The site on this DUF6265 domain-containing protein, from unclassified Sphingobacteriales, poses a mixed chemical problem. Its strands and loops present aromatic and aliphatic side chains among many carboxylates, so a binder has to cover nonpolar surface while accommodating charged groups that are costly to take out of water.

Target sequence: MKSSLLCMLLLTCAITELPAQHILTLMEGQRSPEAQPQDFAWLEGSWSAEIWDGTADEVWLPLAAEMMMGTFRFYTEGTIRFLELFTIRQEGNSVLLQVKHFNPDLTGWEDSNSSENFPLVYMEPHRAYFDGITYILRDPQTLDVYVLLNNEENDTPEEAVFHFSRR

Starting binder sequence: MSARVERAAMELLEELEATFGSSNDIIKEVFRLMRANKDDPELQEIFREAFYMLIFDSRFRRRRRRRRRR

Here is the predicted structure of the unmutated complex.
């Protein structure tokens, strides 16, 4: 126990694999709470974060036509790795977040009539928990976005966090 | 996307999961591999699929009942 620096480094490495603490999922049979797209107007803005040795930029347009809409890009060392287009729109009495991914030339990753879909699980002021994606406006300049990561080797899923700052 | 690309992406993830302790570190390695192999279109497809599986694989989202992969 006298190698405290080495022990602290080992403990730090072990702690970096914390379970997903900010992610909720919609259970079978659970219904999304009542919500409308205007409940997410606080996402509006231009946001930037550093993650995975690269840069993520995200823009949400102002609410319009009963829809929130935005886009995202990720790049490393001057190369765009992928783009996203996403919406939050009314679905029944609640909302659905839908996301599609593209190469830089706009070749899509999903089939043309498909998307990744995230129904709402829970919300409170400035906190939106979609099924596997969580948005938290920490203050007017800081948006944290948590994304569930799939790792079949453990029963406790991990998360990625985008610590966005407003531009 | 072909079944070959999907199978290769799964095999890559198995190797990376054995080497790296977190999914975030695996993602960093996937983007490093994309950069190191920029002139190989099939490898780019495999790396993209591996990243997509880590984030959006529908098998993971149903429930985590599986103990092992095949």

Every structure and change in binding described here was predicted, and none was measured.

The starting binder, a 70-residue helical miniprotein, met the target mainly through helices 2 and 3 and ended in an arginine-rich helix 4. It served as the first running best, and each design was built on, and compared with, the running best of the time.

## Design 1: G21A/R69M

The calculation was indifferent to G21A/R69M. The binder's loop residue 21 only grazed target E158 as either glycine or alanine, and position 69 in helix 4 had no steady contact before or after. Neither substitution was kept.

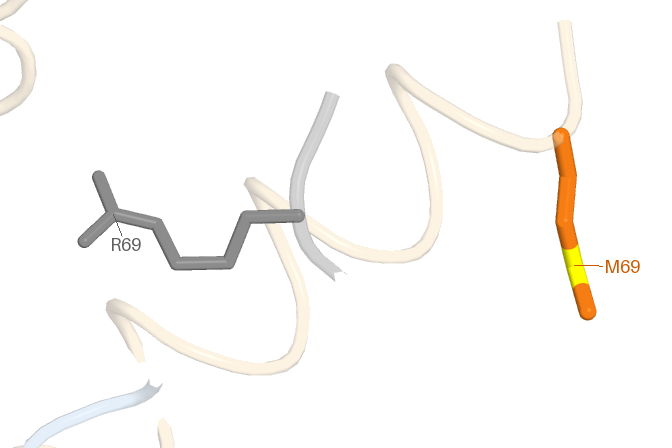
R69M, with no target residue near enough to draw; close-ups show old side chains in gray, new ones in orange and target residues in blue. Each close-up shows one of several predicted models, with close polar atoms joined by dashes; the text follows the consensus of the predictions, so the two can differ.

## Design 2: R64I

R64I left predicted binding about the same. The arginine, in helix 4, had no steady partner in this pose, and isoleucine merely brushed target E152. With little lost or gained, R64 stayed.

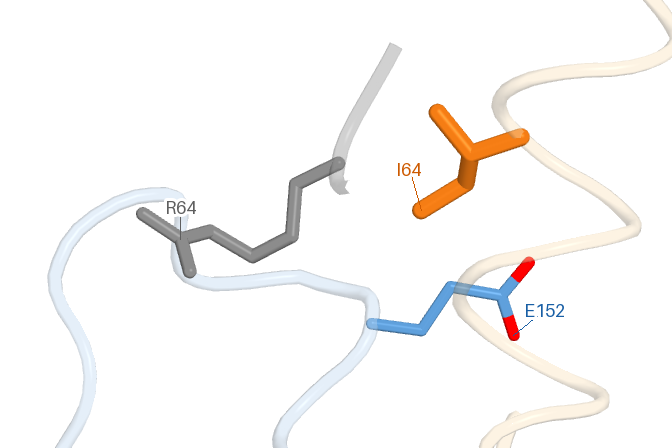
R64I beside target E152.

## Design 3: F31Y

F31Y was disfavored by the calculation. The phenylalanine in helix 2 lay against target W52, F74 and R81. Tyrosine kept F74 and R81 but lost W52, and the hydrogen bond from the binder's M53 backbone to target N150 disappeared. The added hydroxyl probably fitted poorly in this largely aromatic setting.

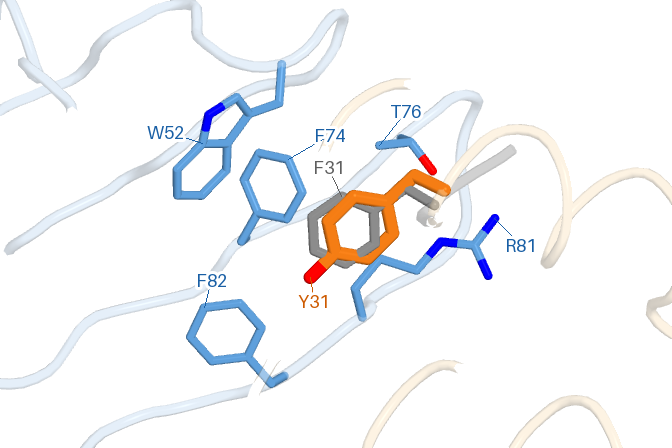
F31Y among target W52, F74, R81 and F82.

## Design 4: R35K

With R35K, the calculation showed no clear preference. Lysine preserved the packing and salt bridge from helix 2 to target E77 and avoided arginine's close approach to the like charge of target R81. That relief apparently counted for little, and R35 remained.

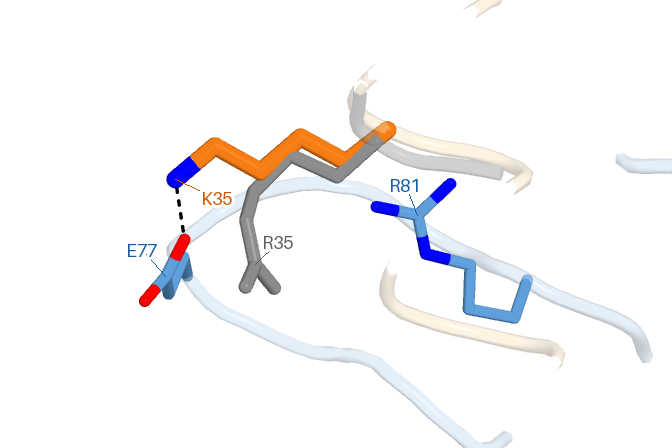
R35K near target E77 and R81.

## Design 5: L54I

L54I was neither favored nor disfavored. Position 54 in helix 3 kept its backbone-to-backbone hydrogen bond with target N150. In a shifted pose, isoleucine added another hydrogen bond to N150 through its backbone and packed against target L149, but the binder's I55 lost L149. The exchange seemed to balance, and leucine was retained.

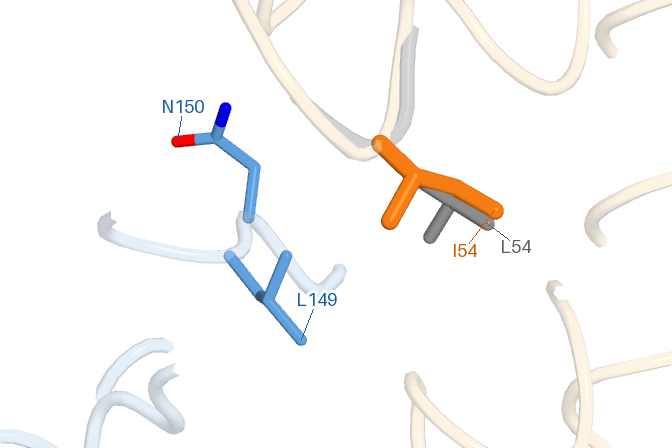
L54I next to target L149 and N150.

## Design 6: S22N/F51K

The calculation strongly disfavored S22N/F51K. Loop position 22 made only glancing contacts either way. The binder's F51, in helix 3, had nestled against target W52, F82 and W109, whereas lysine scarcely reached the latter two, and neighboring contacts rearranged. Replacing a ring with a charge among aromatics was the likelier cause, though it was not tested alone.

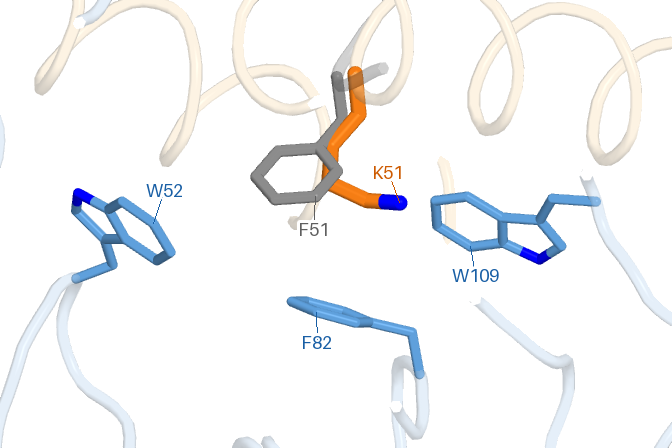
F51K with target W52, F82 and W109.

## Design 7: F51W

F51W was heavily disfavored by the calculation. Tryptophan retained the contacts with target W52, F82 and W109 and even added H101, so lost contacts did not explain the result. Taken with the lysine design, it suggested a space suited to phenylalanine in size as well as polarity.

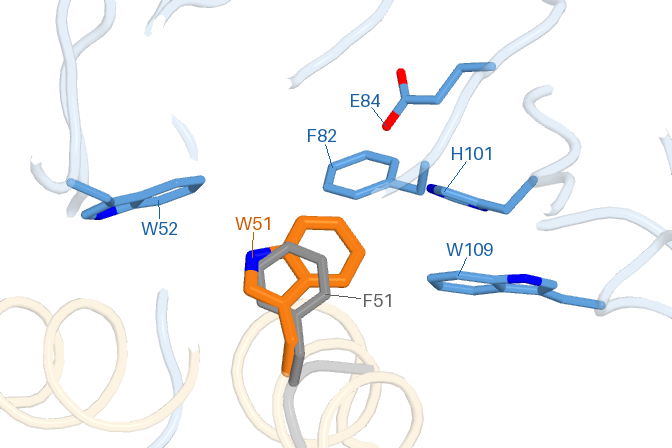
F51W amid target W52, F82, H101 and W109.

## Design 8: E17D/S23L

E17D/S23L was favored by the calculation and became the running best. In helix 1, the shorter aspartate withdrew a negative charge from beside target E153. In helix 2, leucine gave up serine's side-chain hydrogen bonds to target N151 and E158, but packed against both L149 and E158 and kept the backbone bond to E158.

The pose shifted. The binder's M53 and L54 lost their backbone bonds to target N150, while its R64 formed a salt bridge with target E158 and its R65 hydrogen-bonded to the backbone of target E153. Reduced repulsion, better packing and the engagement of helix 4 may all have helped, and neither substitution could be credited alone.

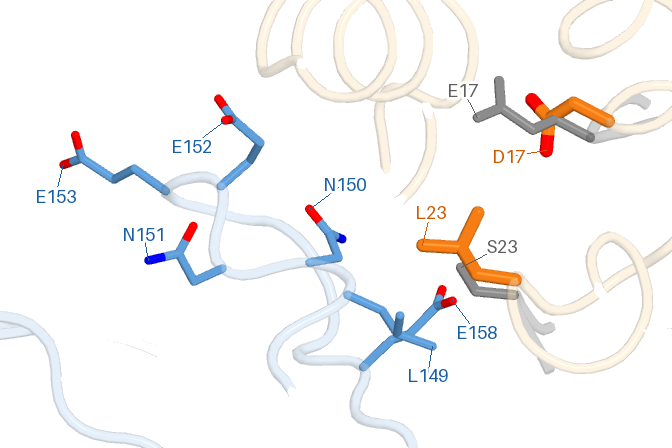
S23L and E17D near target L149, N151, E153 and E158.

## Design 9: K28G/F56Y

K28G/F56Y made no appreciable difference to the calculation and was not adopted. Glycine in helix 2 gave up most of lysine's contact with target W52. Tyrosine in helix 3 lay against target H101, E116 and F118, just as phenylalanine had. Both positions appeared tolerant, unless opposing effects canceled.

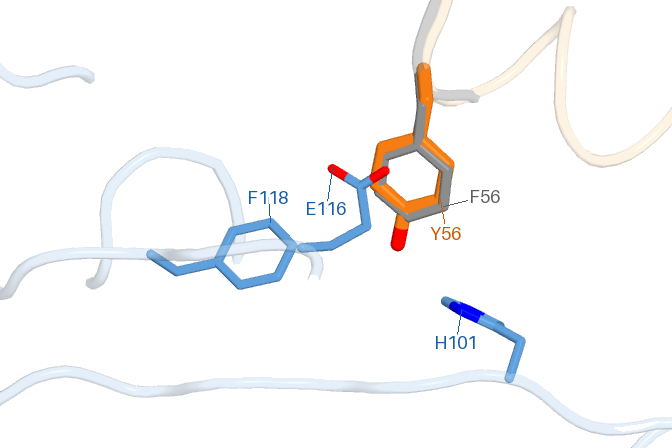
F56Y against target H101, E116 and F118.

## Design 10: L23E/R62L

The calculation disfavored L23E/R62L. Glutamate at 23 still packed against target L149 and gained a hydrogen bond to N151, but it placed a carboxylate beside that of E158. Position 62 in helix 4 only skimmed target E152 in either form. The pose moved and the binder's R64 lost its salt bridge to E158, consistent with repulsion at 23, although R62L also removed positive charge near an acidic surface.

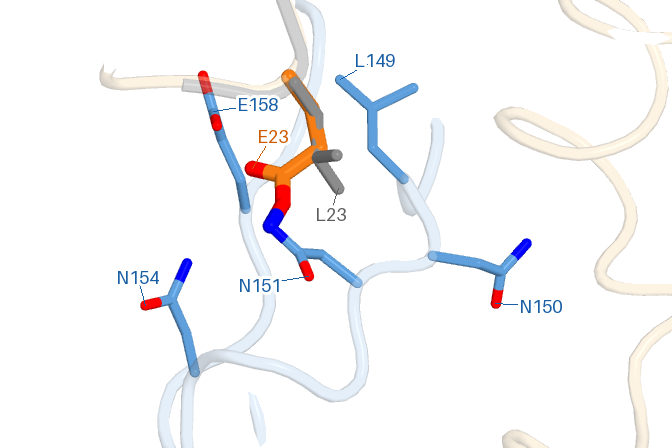
L23E near target L149, N151 and E158.

## Design 11: F51K/R65E

F51K/R65E was sharply disfavored, and the calculation could not place the binder with confidence. The substitutions removed the ring that had met target W52, F82 and W109 and reversed the charge that had paired with target E152. Either could have been damaging, and the new contacts could not be interpreted.

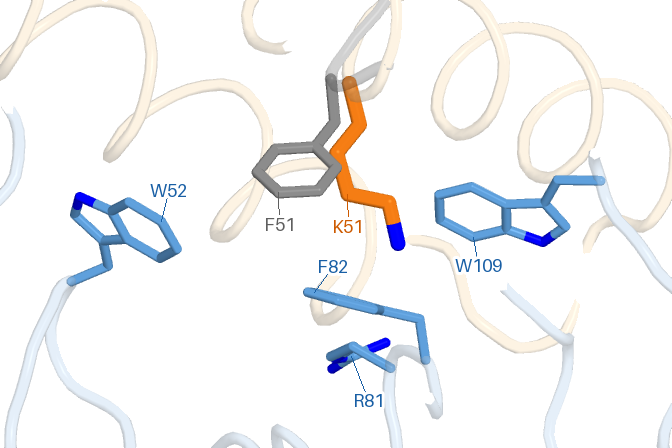
F51K laid onto the earlier pose, with target W52, R81, F82 and W109.

## Design 12: R62N/R65Q

The pair R62N/R65Q was disfavored by the calculation. The binder's R62 had been peripheral, but R65 had packed against target E152 and D155, with a salt bridge to E152 and a hydrogen bond to the E153 backbone. Glutamine only grazed target N154, and the bridge from binder R64 to target E158 also vanished. Neutral amides seemed poor replacements for arginine along this acidic loop.

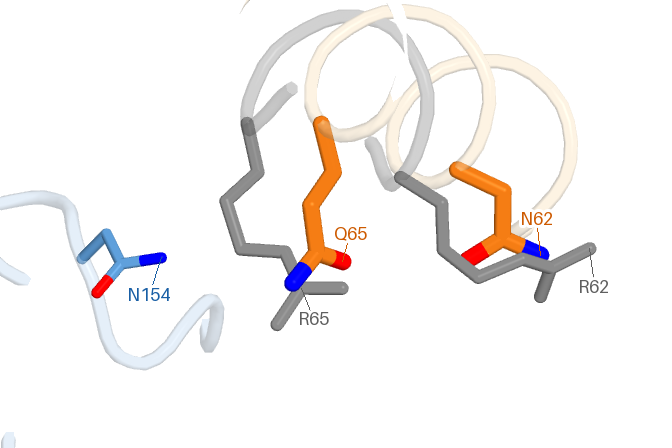
R65Q and R62N, with target N154.

## Design 13: R35E

The calculation favored R35E, which joined E17D/S23L in the running best. Arginine had formed a salt bridge with target E77. Glutamate paired with target R81 instead, while still lying against the now like-charged E77. Since lysine here had changed little, the gain plausibly came from pairing with R81, whose side chain was also covered by the binder's F31 and M34.

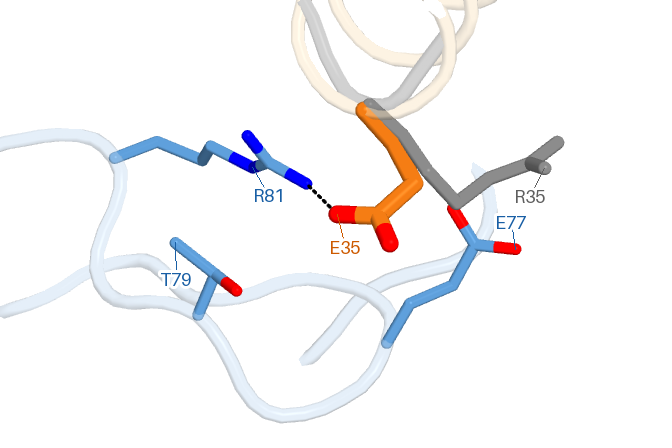
R35E near target E77, T79 and R81.

## Design 14: I27V/R67E

I27V/R67E was disfavored by the calculation. The isoleucine in helix 2 had spanned target W52 and L149, but valine, one carbon smaller, reached only W52. Position 67 in helix 4 had no steady contact either way, yet the binder's R64 lost its bridge to target E158 and its R65 no longer packed against target E152. Either substitution might have been responsible.

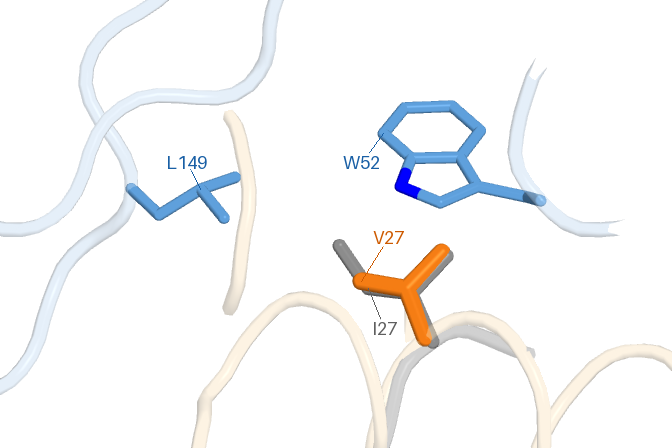
I27V with target W52 and L149.

## Design 15: R67E

On its own, R67E was also disfavored. Neither side chain held a target contact, but binder R64 again lost target E158, and binder Y52 lost target H101. New hydrogen bonds from the binder's N24 and L54 did not compensate. The charge reversal may have weakened longer-range attraction to the acidic site, and the result meant that design 14 could not be blamed on valine alone.

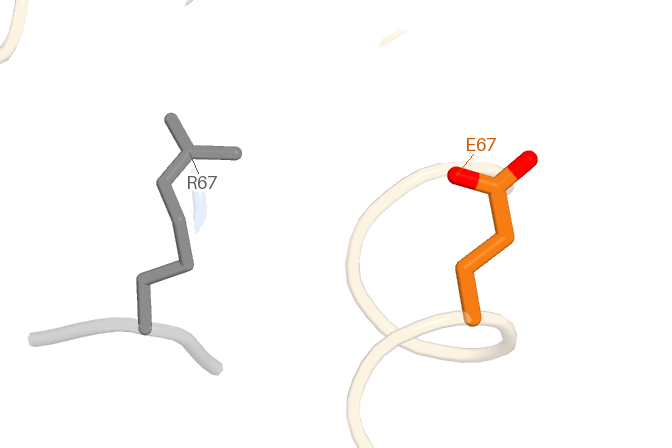
R67E, with no target residue close enough to draw.

## Design 16: I27V/R32K

The calculation disfavored I27V/R32K. Valine again fell short of target L149, while position 32 in helix 2 had no steady contact as either residue. The pose shifted, bringing binder E14 near the like charge of target E153 and breaking contacts made by the binder's R61 and R64. Because R32K was conservative, the shorter side chain at 27 was the more plausible cause.

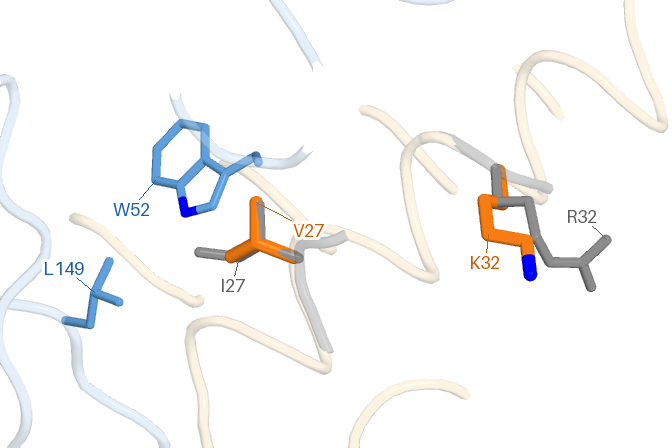
I27V and R32K, with target W52 and L149.

## Design 17: I27V/L54V

I27V/L54V was likewise disfavored by the calculation. Valine at 54 packed against target L149, which leucine had only brushed, and restored the backbone bond to target N150. However, position 27 lost L149, binder R64 lost target E158, and binder R65 slipped off target E152. The recurring pattern pointed to a need for isoleucine's reach, though I27V was never tested alone.

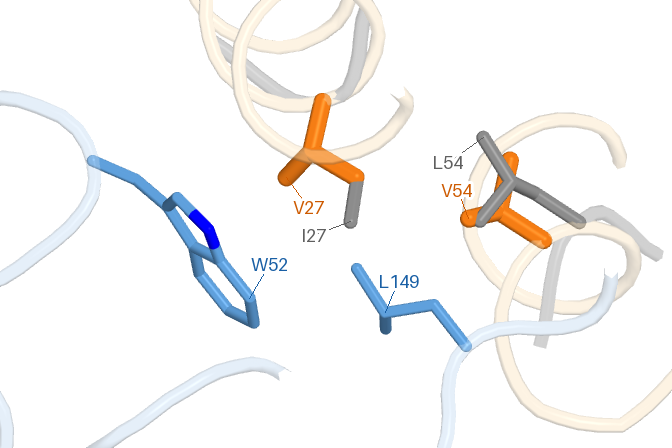
I27V and L54V beside target W52 and L149.

## Design 18: R61F

R61F was disfavored by the calculation. The arginine in helix 4 had lain against target N150 and E152, and phenylalanine kept only N150. Binder R64 again lost target E158, and binder Y52 lost target H101. An uncharged ring was probably less suited to this acidic edge than a flexible cation.

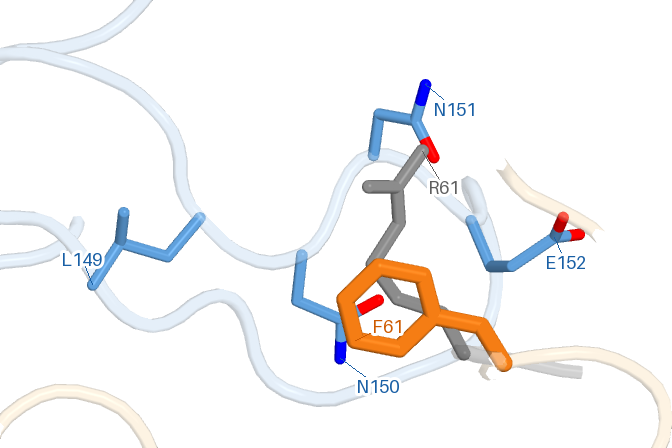
R61F near target L149, N150, N151 and E152.

## What the target wants

The best design overall was design 13, which carried E17D/S23L/R35E. It was favored over the starting binder, and its interface was predicted with confidence.

Final binder sequence: MSARVERAAMELLEELDATFGSLNDIIKEVFRLMEANKDDPELQEIFREAFYMLIFDSRFRRRRRRRRRR

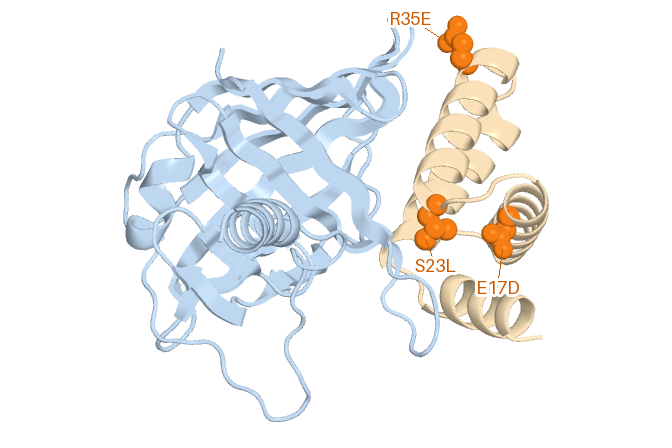
The final complex, with the target in pale blue, the binder in pale orange and side chains that differ from the start as orange spheres.

The predictions favored a closely fitted nonpolar center. The binder's F31 and F51 met the aromatic patch around target W52 and F82, and its L23 and I27 covered target L149. On helix 3, binder F56, or tyrosine in its place, lay against target H101, E116 and F118. Binder N24 hydrogen-bonded to target W52 and the E159 backbone, and binder Y52 to target E110 and E116, but neither position was varied.

Around that center, the predictions favored charge matched to its local partner: glutamate at binder position 35 for target R81, and the helix 4 arginines R61, R64, R65 and R68 along target E152, D155 and E158. They argued against tyrosine at binder position 31, tryptophan at 51 and the loss of arginine at 61 or 67. With less certainty, because these substitutions came in pairs, they also disfavored lysine at 51, valine at 27, glutamate at 23 and the loss of R65.